# Substitutions in an antibody Fv directed against an ASCH domain-containing protein

The target was an ASCH domain-containing protein from the TACK group.

Target sequence: MPTFLAKKEVFIWLMQGKKTIDVRKGNPQRGGTIQFICGPHRLLLRVVETQSGRLSDVIRPDNFRQVIPSATSVDDAVAYLRRIYGVYDGVFTAYTVAP

Starting Fv, numbered sequentially along each chain: VH: EVQLLESGGGLVQPGGSLRLTCATSGFTISQYSMSWVRQAPGKGLEWVSSYSGDGGETYYADSVKGRFTISRDNSKSTLSLHMNSLRAEDSALYFCAKDPFIVGRLSKEPSWGQGTLVTVSS VL: DIQMTQSPSTLSASVGDRVTITCRASQSDIHLFAWYQQKPGKAPKLLIYTTDNLQSGVPSRFSGSGSGTEFTLTISSLQPDDFATYYCQHDDFGPWTFGQGTKVEIK

Structure prediction before any mutation:
Amino acid sequence: MPTFLAKKEVFIWLMQGKKTIDVRKGNPQRGGTIQFICGPHRLLLRVVETQSGRLSDVIRPDNFRQVIPSATSVDDAVAYLRRIYGVYDGVFTAYTVAP
Amino acid sequence: EVQLLESGGGLVQPGGSLRLTCATSGFTISQYSMSWVRQAPGKGLEWVSSYSGDGGETYYADSVKGRFTISRDNSKSTLSLHMNSLRAEDSALYFCAKDPFIVGRLSKEPSWGQGTLVTVSS
Amino acid sequence: DIQMTQSPSTLSASVGDRVTITCRASQSDIHLFAWYQQKPGKAPKLLIYTTDNLQSGVPSRFSGSGSGTEFTLTISSLQPDDFATYYCQHDDFGPWTFGQGTKVEIK
């Protein structure tokens, strides 16, 4: 079961169900459940599907709000993720998650 | 079904000690942040202490820091509160609570116990 | 330390009224924010989590809203079962803070 740290804002979006796609560096980690951690709190979400590729492949006009609910464009969502992940230009995996 | 049952309350003199226990069932205690919340007669809710789900962190209200110790036994599915140097101000109904921010299939299950009464008086 | 100032302390209303309870946080920060209902002799019951999400099994006449430092619980049409004390709760990813409570009395 993969364990992902989440910033407070991201963790809240996951709890609210506004964020349904979580994007991480690297190839897909194996497991049908992801544990998200923020401070003392844990949230277990089921992996519905994964998609891997470059950042521009996994964040699209049709899904960027499910990745970053506060974003107004693909570029805005990408910028949000760049503040977290820096300039890494390798493989990213989008995990679609549900309760 | 989720159940939380507090015990260990009672009458105690100032300066005394008590150990409260919250027996839990219907969920894996180590997956949730667990808390103690108290309510003095006729008063509002006051947070006392929390134990993180991963067991790495404990948190205390300033009013109890240094006097109370929270602990968890995963094998017995219990949360405990060791209370030392008790004061009259600690008199309250003490509730055990599971992390209220985890949602899903537990919609009809209680996230709080019914409480155990602690009375500190001479 | 986050302080939560809840208003009003007591509210009298008739069945069918729209009721609004406000909670103000001393700081604007990203928080886990909830509303609870408590009836005499009972444990608190979660109504709203993460500001505006209705807990399962809670009637749809309850709603939450807010951002920054102000958070609101609304009952769109007060029912006899809604006579209770309501508490806001802030979770600073560890430490909790409760408002002082609002007692809703049905006229």

All structures and outcomes here were computed, with each mutant judged by its predicted interface and not by experiment.

1. The mutant VH D99S with VL H31Y ranked lower than the starting design, which remained the current lead. VH Asp99, in CDR-H3, had packed against target His41 and hydrogen-bonded to it, while VL His31, in CDR-L1, only grazed target Ile12. Serine is shorter than aspartate and uncharged, but the mutant could not be placed reliably on the target, so the responsible substitution was unclear.

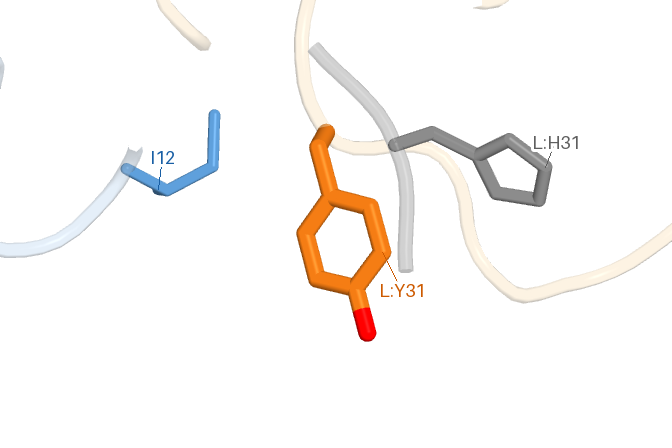
VL H31Y beside target Ile12, with the old side chain in gray, the new one in orange and the target in blue. In every panel, a dashed line is a polar contact in that particular model; the discussion ignores those that don't recur across predictions.

2. With VH G53L/Y59T/V103W, the modelled interface deteriorated. In CDR-H2, Gly53 had formed a backbone hydrogen bond with target Pro40, and Tyr59 had packed against that loop residue. Val103, in CDR-H3, had no stable contact. No dependable pose emerged, possibly because leucine restricted the backbone or threonine could not replace the aromatic surface against the proline.

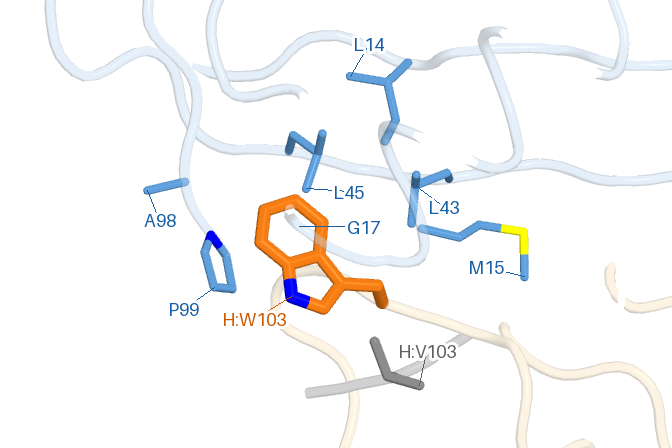
VH V103W with target Leu14, Met15, Leu43, Leu45 and Pro99.

3. VH D99A/F101E with VL N53S ranked level with the current lead and was not adopted. The new residues kept none of the old contacts: VH Asp99 with target His41, VH Phe101 with target Met15, or the faint one between VL Asn53 (CDR-L2) and target Gln16. The hydrogen bond from the VH Ser30 backbone to target Arg42 also disappeared. However, VH Ile102 now packed against Met15, which suggested that a neighbouring hydrophobic side chain could compensate.

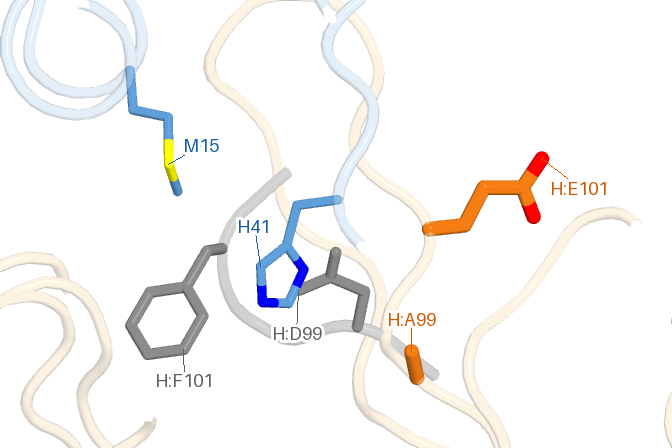
VH D99A/F101E with target Met15 and His41.

4. VH D99S/E109D with VL D91Y was inferior by the score. VH Asp99 and VL Asp91 (CDR-L3) had both hydrogen-bonded to target His41, whereas VH Glu109 had no persistent contact. The mutant's pose was uncertain. Since mutant 3 had tolerated losing Asp99, removing both carboxylates or crowding the histidine with tyrosine were plausible causes.

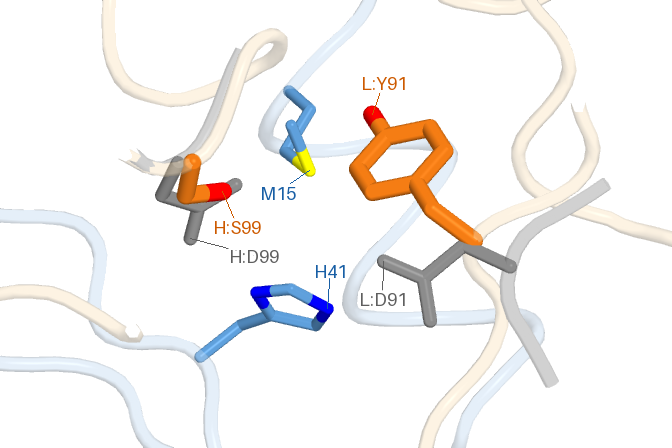
VL D91Y and VH D99S near target Met15 and His41, with the mutant laid onto the earlier pose.

5. For VL L32A/G94R, the ranking fell. Leu32, in CDR-L1, had packed against Ile12 and Met15 on the target helix, and Gly94, in CDR-L3, lay at the edge of target Pro40 and His41. Alanine offers less hydrophobic surface, and arginine needs far more room than glycine. Either might explain the absence of a reliable pose.

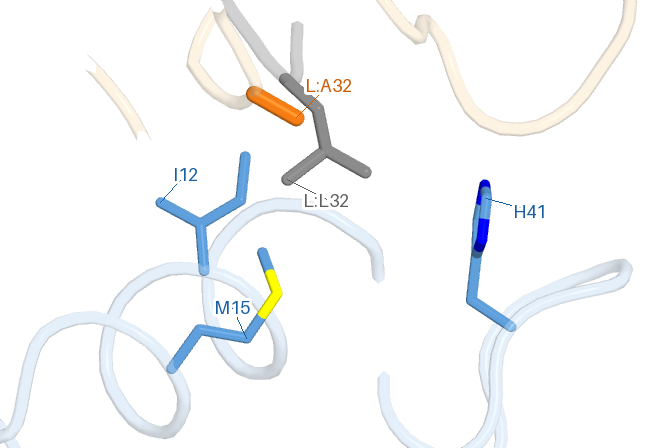
VL L32A with target Ile12, Met15 and His41.

6. VH R105Y with VL L32I/D91Y ranked below the current lead. VH Arg105, in CDR-H3, had made no lasting contact, and VL L32I preserved the hydrophobic character facing target Ile12 and Met15. As in mutant 4, tyrosine replaced an aspartate bonded to target His41 and no pose could be trusted. This cast suspicion on D91Y without isolating it.

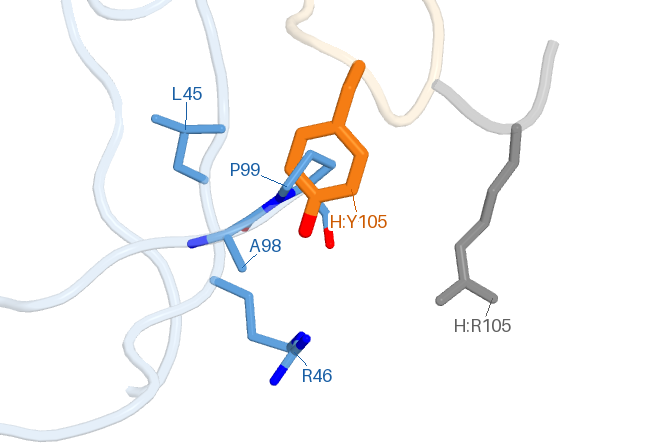
VH R105Y near target Leu45, Arg46, Ala98 and Pro99, with the mutant laid onto the earlier pose.

7. The modelled interface deteriorated with VL I30R/H31W/F93L. In CDR-L1, Ile30 had packed against target Glu9, and His31 had skimmed target Ile12. Phe93, in CDR-L3, had bridged the target's helix (Lys8, Phe11, Ile12) and strand residues (Cys38, His41). The mutant lacked a convincing pose, perhaps because leucine could not cover this broad, largely nonpolar site.

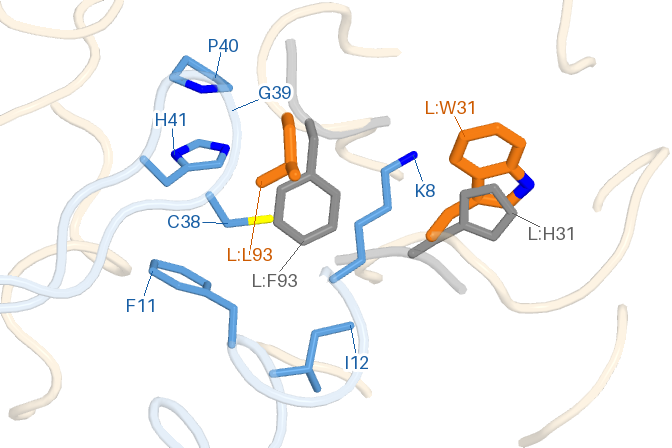
VL F93L/H31W near target Lys8, Phe11, Ile12, Cys38 and His41, with the mutant laid onto the earlier pose.

8. VH F101R/I102R with VL F33V proved inferior by the score and had no well-defined pose. VH Phe101 had packed against target Met15, VH Ile102 had brushed target Arg42 and Leu43, and VL Phe33 had no regular contact. Unlike mutant 3, this one left no hydrophobic residue at VH 101 or 102 to cover the methionine. Positive charge near Arg42 may also have been unfavourable.

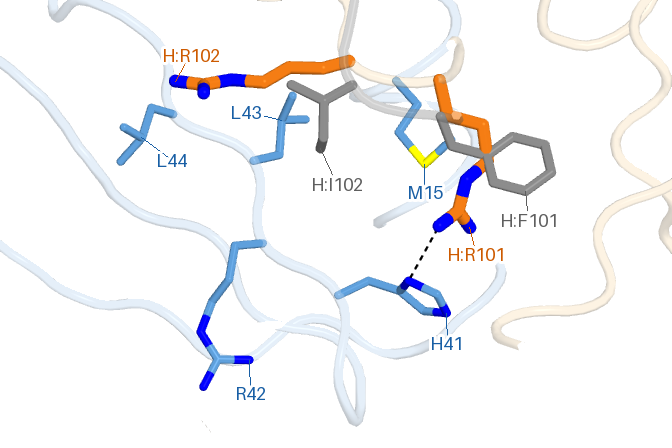
VH F101R/I102R with target Met15, His41, Arg42, Leu43 and Leu44.

9. VH Y59P/D99R ranked lower, leaving the starting design as the current lead. The substitutions removed the tyrosine ring from target Pro40 and replaced a partner of target His41 with a long, positive side chain. Proline could also have distorted the VH backbone, although the unresolved pose left these explanations open.

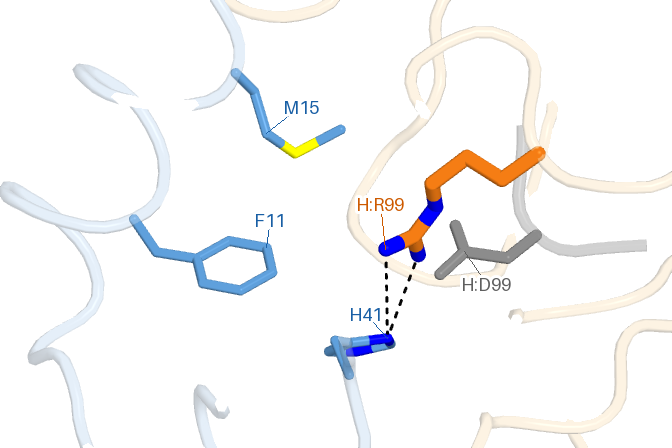
VH D99R with target Phe11, Met15 and His41.

10. VH V103F with VL F93W ranked higher and became the current lead. VL Trp93 kept the phenylalanine's contacts with target Lys8, Phe11, Ile12, Cys38 and His41, and its larger ring may have filled the site more completely. VH Phe103 lightly touched target Leu43, where valine had made no stable contact. The pair improved the ranking even though VL Asp91 stopped packing against His41 and VL Asp92 lost its salt bridge to Lys8.

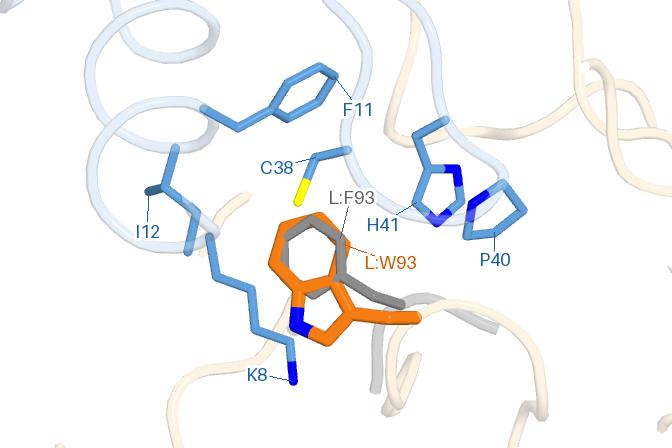
VL F93W with target Lys8, Phe11, Ile12, Cys38, Pro40 and His41.

11. With VH E57Q and VL L32I/N53T, the modelled interface improved, and all three were carried forward. VL Ile32 packed against target Ile12, Met15 and His41, as leucine had in the current lead. VH 57, in CDR-H2, stayed without a stable contact, and packing at VL 53 against target Gln16 dwindled to a light touch. VH Phe101 gained packing on target Leu43, while VH Ser30 lost its hydrogen bond to target Arg42. The gain might reflect a small resettling of the loops, but no single substitution could be credited.

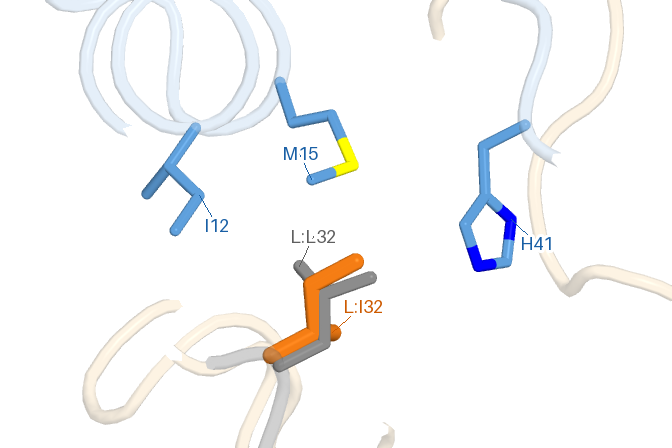
VL L32I with target Ile12, Met15 and His41.

12. VH F101Y with VL I32T was markedly inferior by the score. VH Phe101 had packed against target Met15 and Leu43, and VL Ile32 against target Ile12, Met15 and His41. Both substitutions brought a hydroxyl group to this mostly hydrophobic patch. The cost of burying polar groups could explain why no credible pose remained.

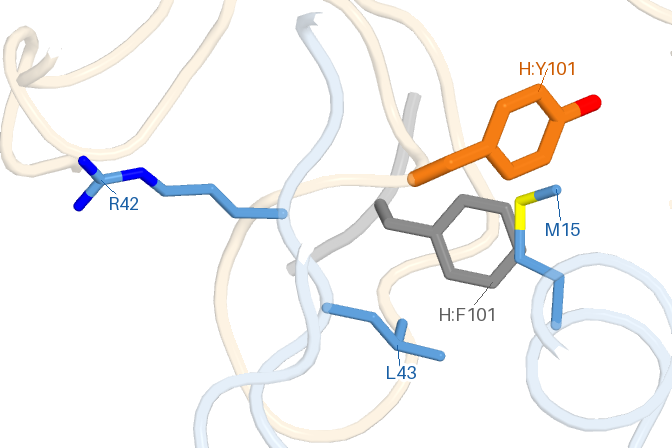
VH F101Y near target Met15, Arg42 and Leu43, with the mutant laid onto the earlier pose.

13. VH Q31E with VL I32L ranked lower than the current lead. The restored VL Leu32 packed against target Ile12 and Met15 but no longer His41. In CDR-H1, Glu31 kept glutamine's faint contact with target Arg42 but not that with Leu44. VH Phe101 also lost target Leu43, and VH Arg105 lost target Pro99. Together with mutant 11, this suggested that isoleucine at VL 32 helped seat CDR-H3, although Q31E may have contributed to the decline.

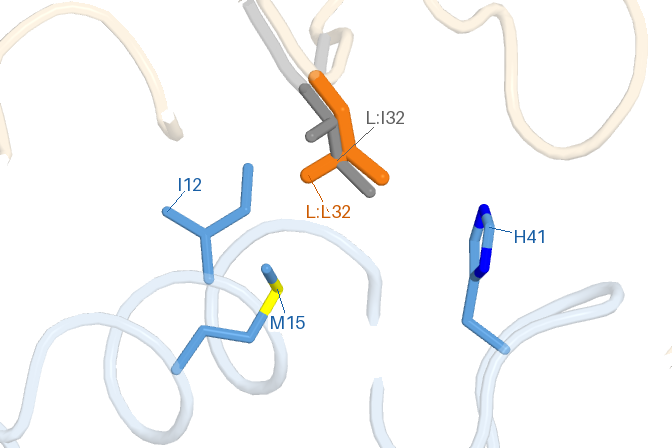
VL I32L with target Ile12, Met15 and His41.

14. The modelled interface deteriorated sharply with VH G104R and VL I32F, and the pose became unreliable. VH Gly104, in CDR-H3, had formed a backbone hydrogen bond with Leu44 on a target strand, an approach that arginine might obstruct. Phenylalanine may likewise have been too bulky for the place VL Ile32 had occupied among target Ile12, Met15 and His41.

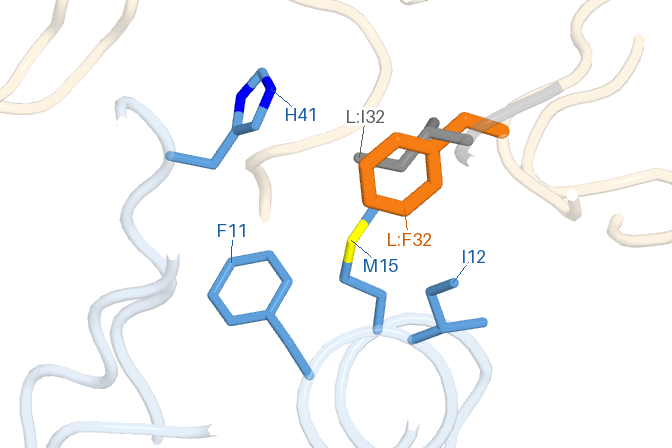
VL I32F with target Phe11, Ile12, Met15 and His41.

15. VH Y59V with VL W93L ranked far lower. Smaller aliphatic residues replaced both the tyrosine on target Pro40 and the tryptophan spanning target Lys8, Phe11, Ile12, Cys38 and His41. No trustworthy pose was obtained. The result echoed mutants 2, 7 and 9 and was consistent with a preference for aromatic rings at these positions, though neither was tested alone.

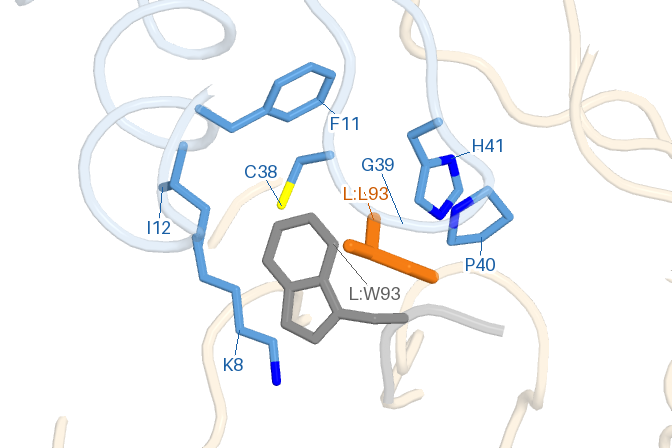
VL W93L near target Lys8, Phe11, Ile12, Cys38 and His41, with the mutant laid onto the earlier pose.

16. VH I102L with VL H31Y was superior by the score and became the current lead. Whereas VH Ile102 had no stable contact in the preceding lead, Leu102 packed against target Arg42 and Leu44 and formed a backbone hydrogen bond with Leu44. Branching further from the backbone may have let leucine settle against the strand. VL Tyr31, like histidine, only grazed target Ile12, so the contacts pointed to I102L without proving it responsible.

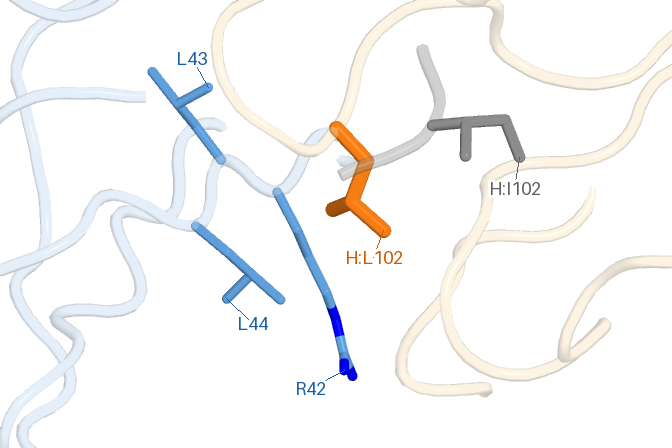
VH I102L with target Arg42, Leu43 and Leu44, with the old binder laid onto the new pose.

Mutant 16 was the best design overall, carrying VH E57Q/I102L/V103F and VL H31Y/L32I/N53T/F93W. It ranked far above the start, and its interface was predicted with moderate confidence.

Final Fv: VH: EVQLLESGGGLVQPGGSLRLTCATSGFTISQYSMSWVRQAPGKGLEWVSSYSGDGGQTYYADSVKGRFTISRDNSKSTLSLHMNSLRAEDSALYFCAKDPFLFGRLSKEPSWGQGTLVTVSS VL: DIQMTQSPSTLSASVGDRVTITCRASQSDIYIFAWYQQKPGKAPKLLIYTTDTLQSGVPSRFSGSGSGTEFTLTISSLQPDDFATYYCQHDDWGPWTFGQGTKVEIK

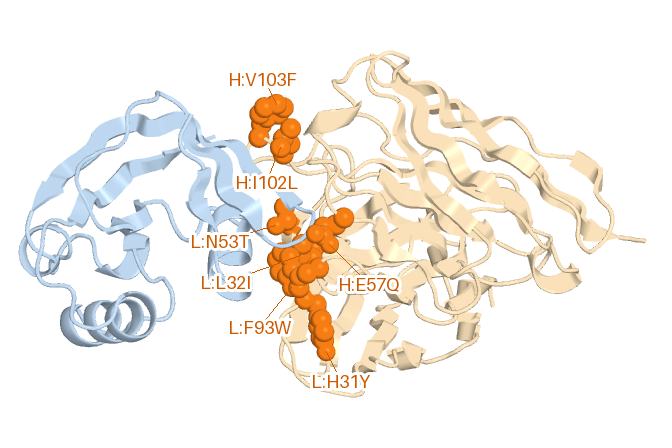
The final complex, with the target in pale blue, the binder in pale orange and the substituted side chains as orange spheres.

The predictions favoured hydrophobic coverage of the target's helix and neighbouring strand residues. This meant a large aromatic residue at VL 93, among target Lys8, Phe11, Ile12, Cys38 and His41, and a medium aliphatic one at VL 32, against Met15 and His41. In CDR-H3, Phe101 covered target Met15 and Leu43, while Leu102 and Phe103 packed on Leu44. VH Ser52 and Tyr59 lay against target Pro40, VH Arg105 against Pro99, and VL Ile30 against Lys8 and Glu9. Polar anchoring came from VH Asp99 and VL Asp91 at target His41, though Asp99 was dispensable in one mutant, and from the backbones of VH Leu102 and VL Thr50 at target Leu44 and Gln16, respectively.

The predictions disfavoured mutants that shrank VL 93 or VH 59, made VL 32 small, polar or aromatic, put tyrosine at VL 91, replaced the interface glycines with bulky residues, or introduced arginine into CDR-H3. Because substitutions were always combined, these preferences remained inferences.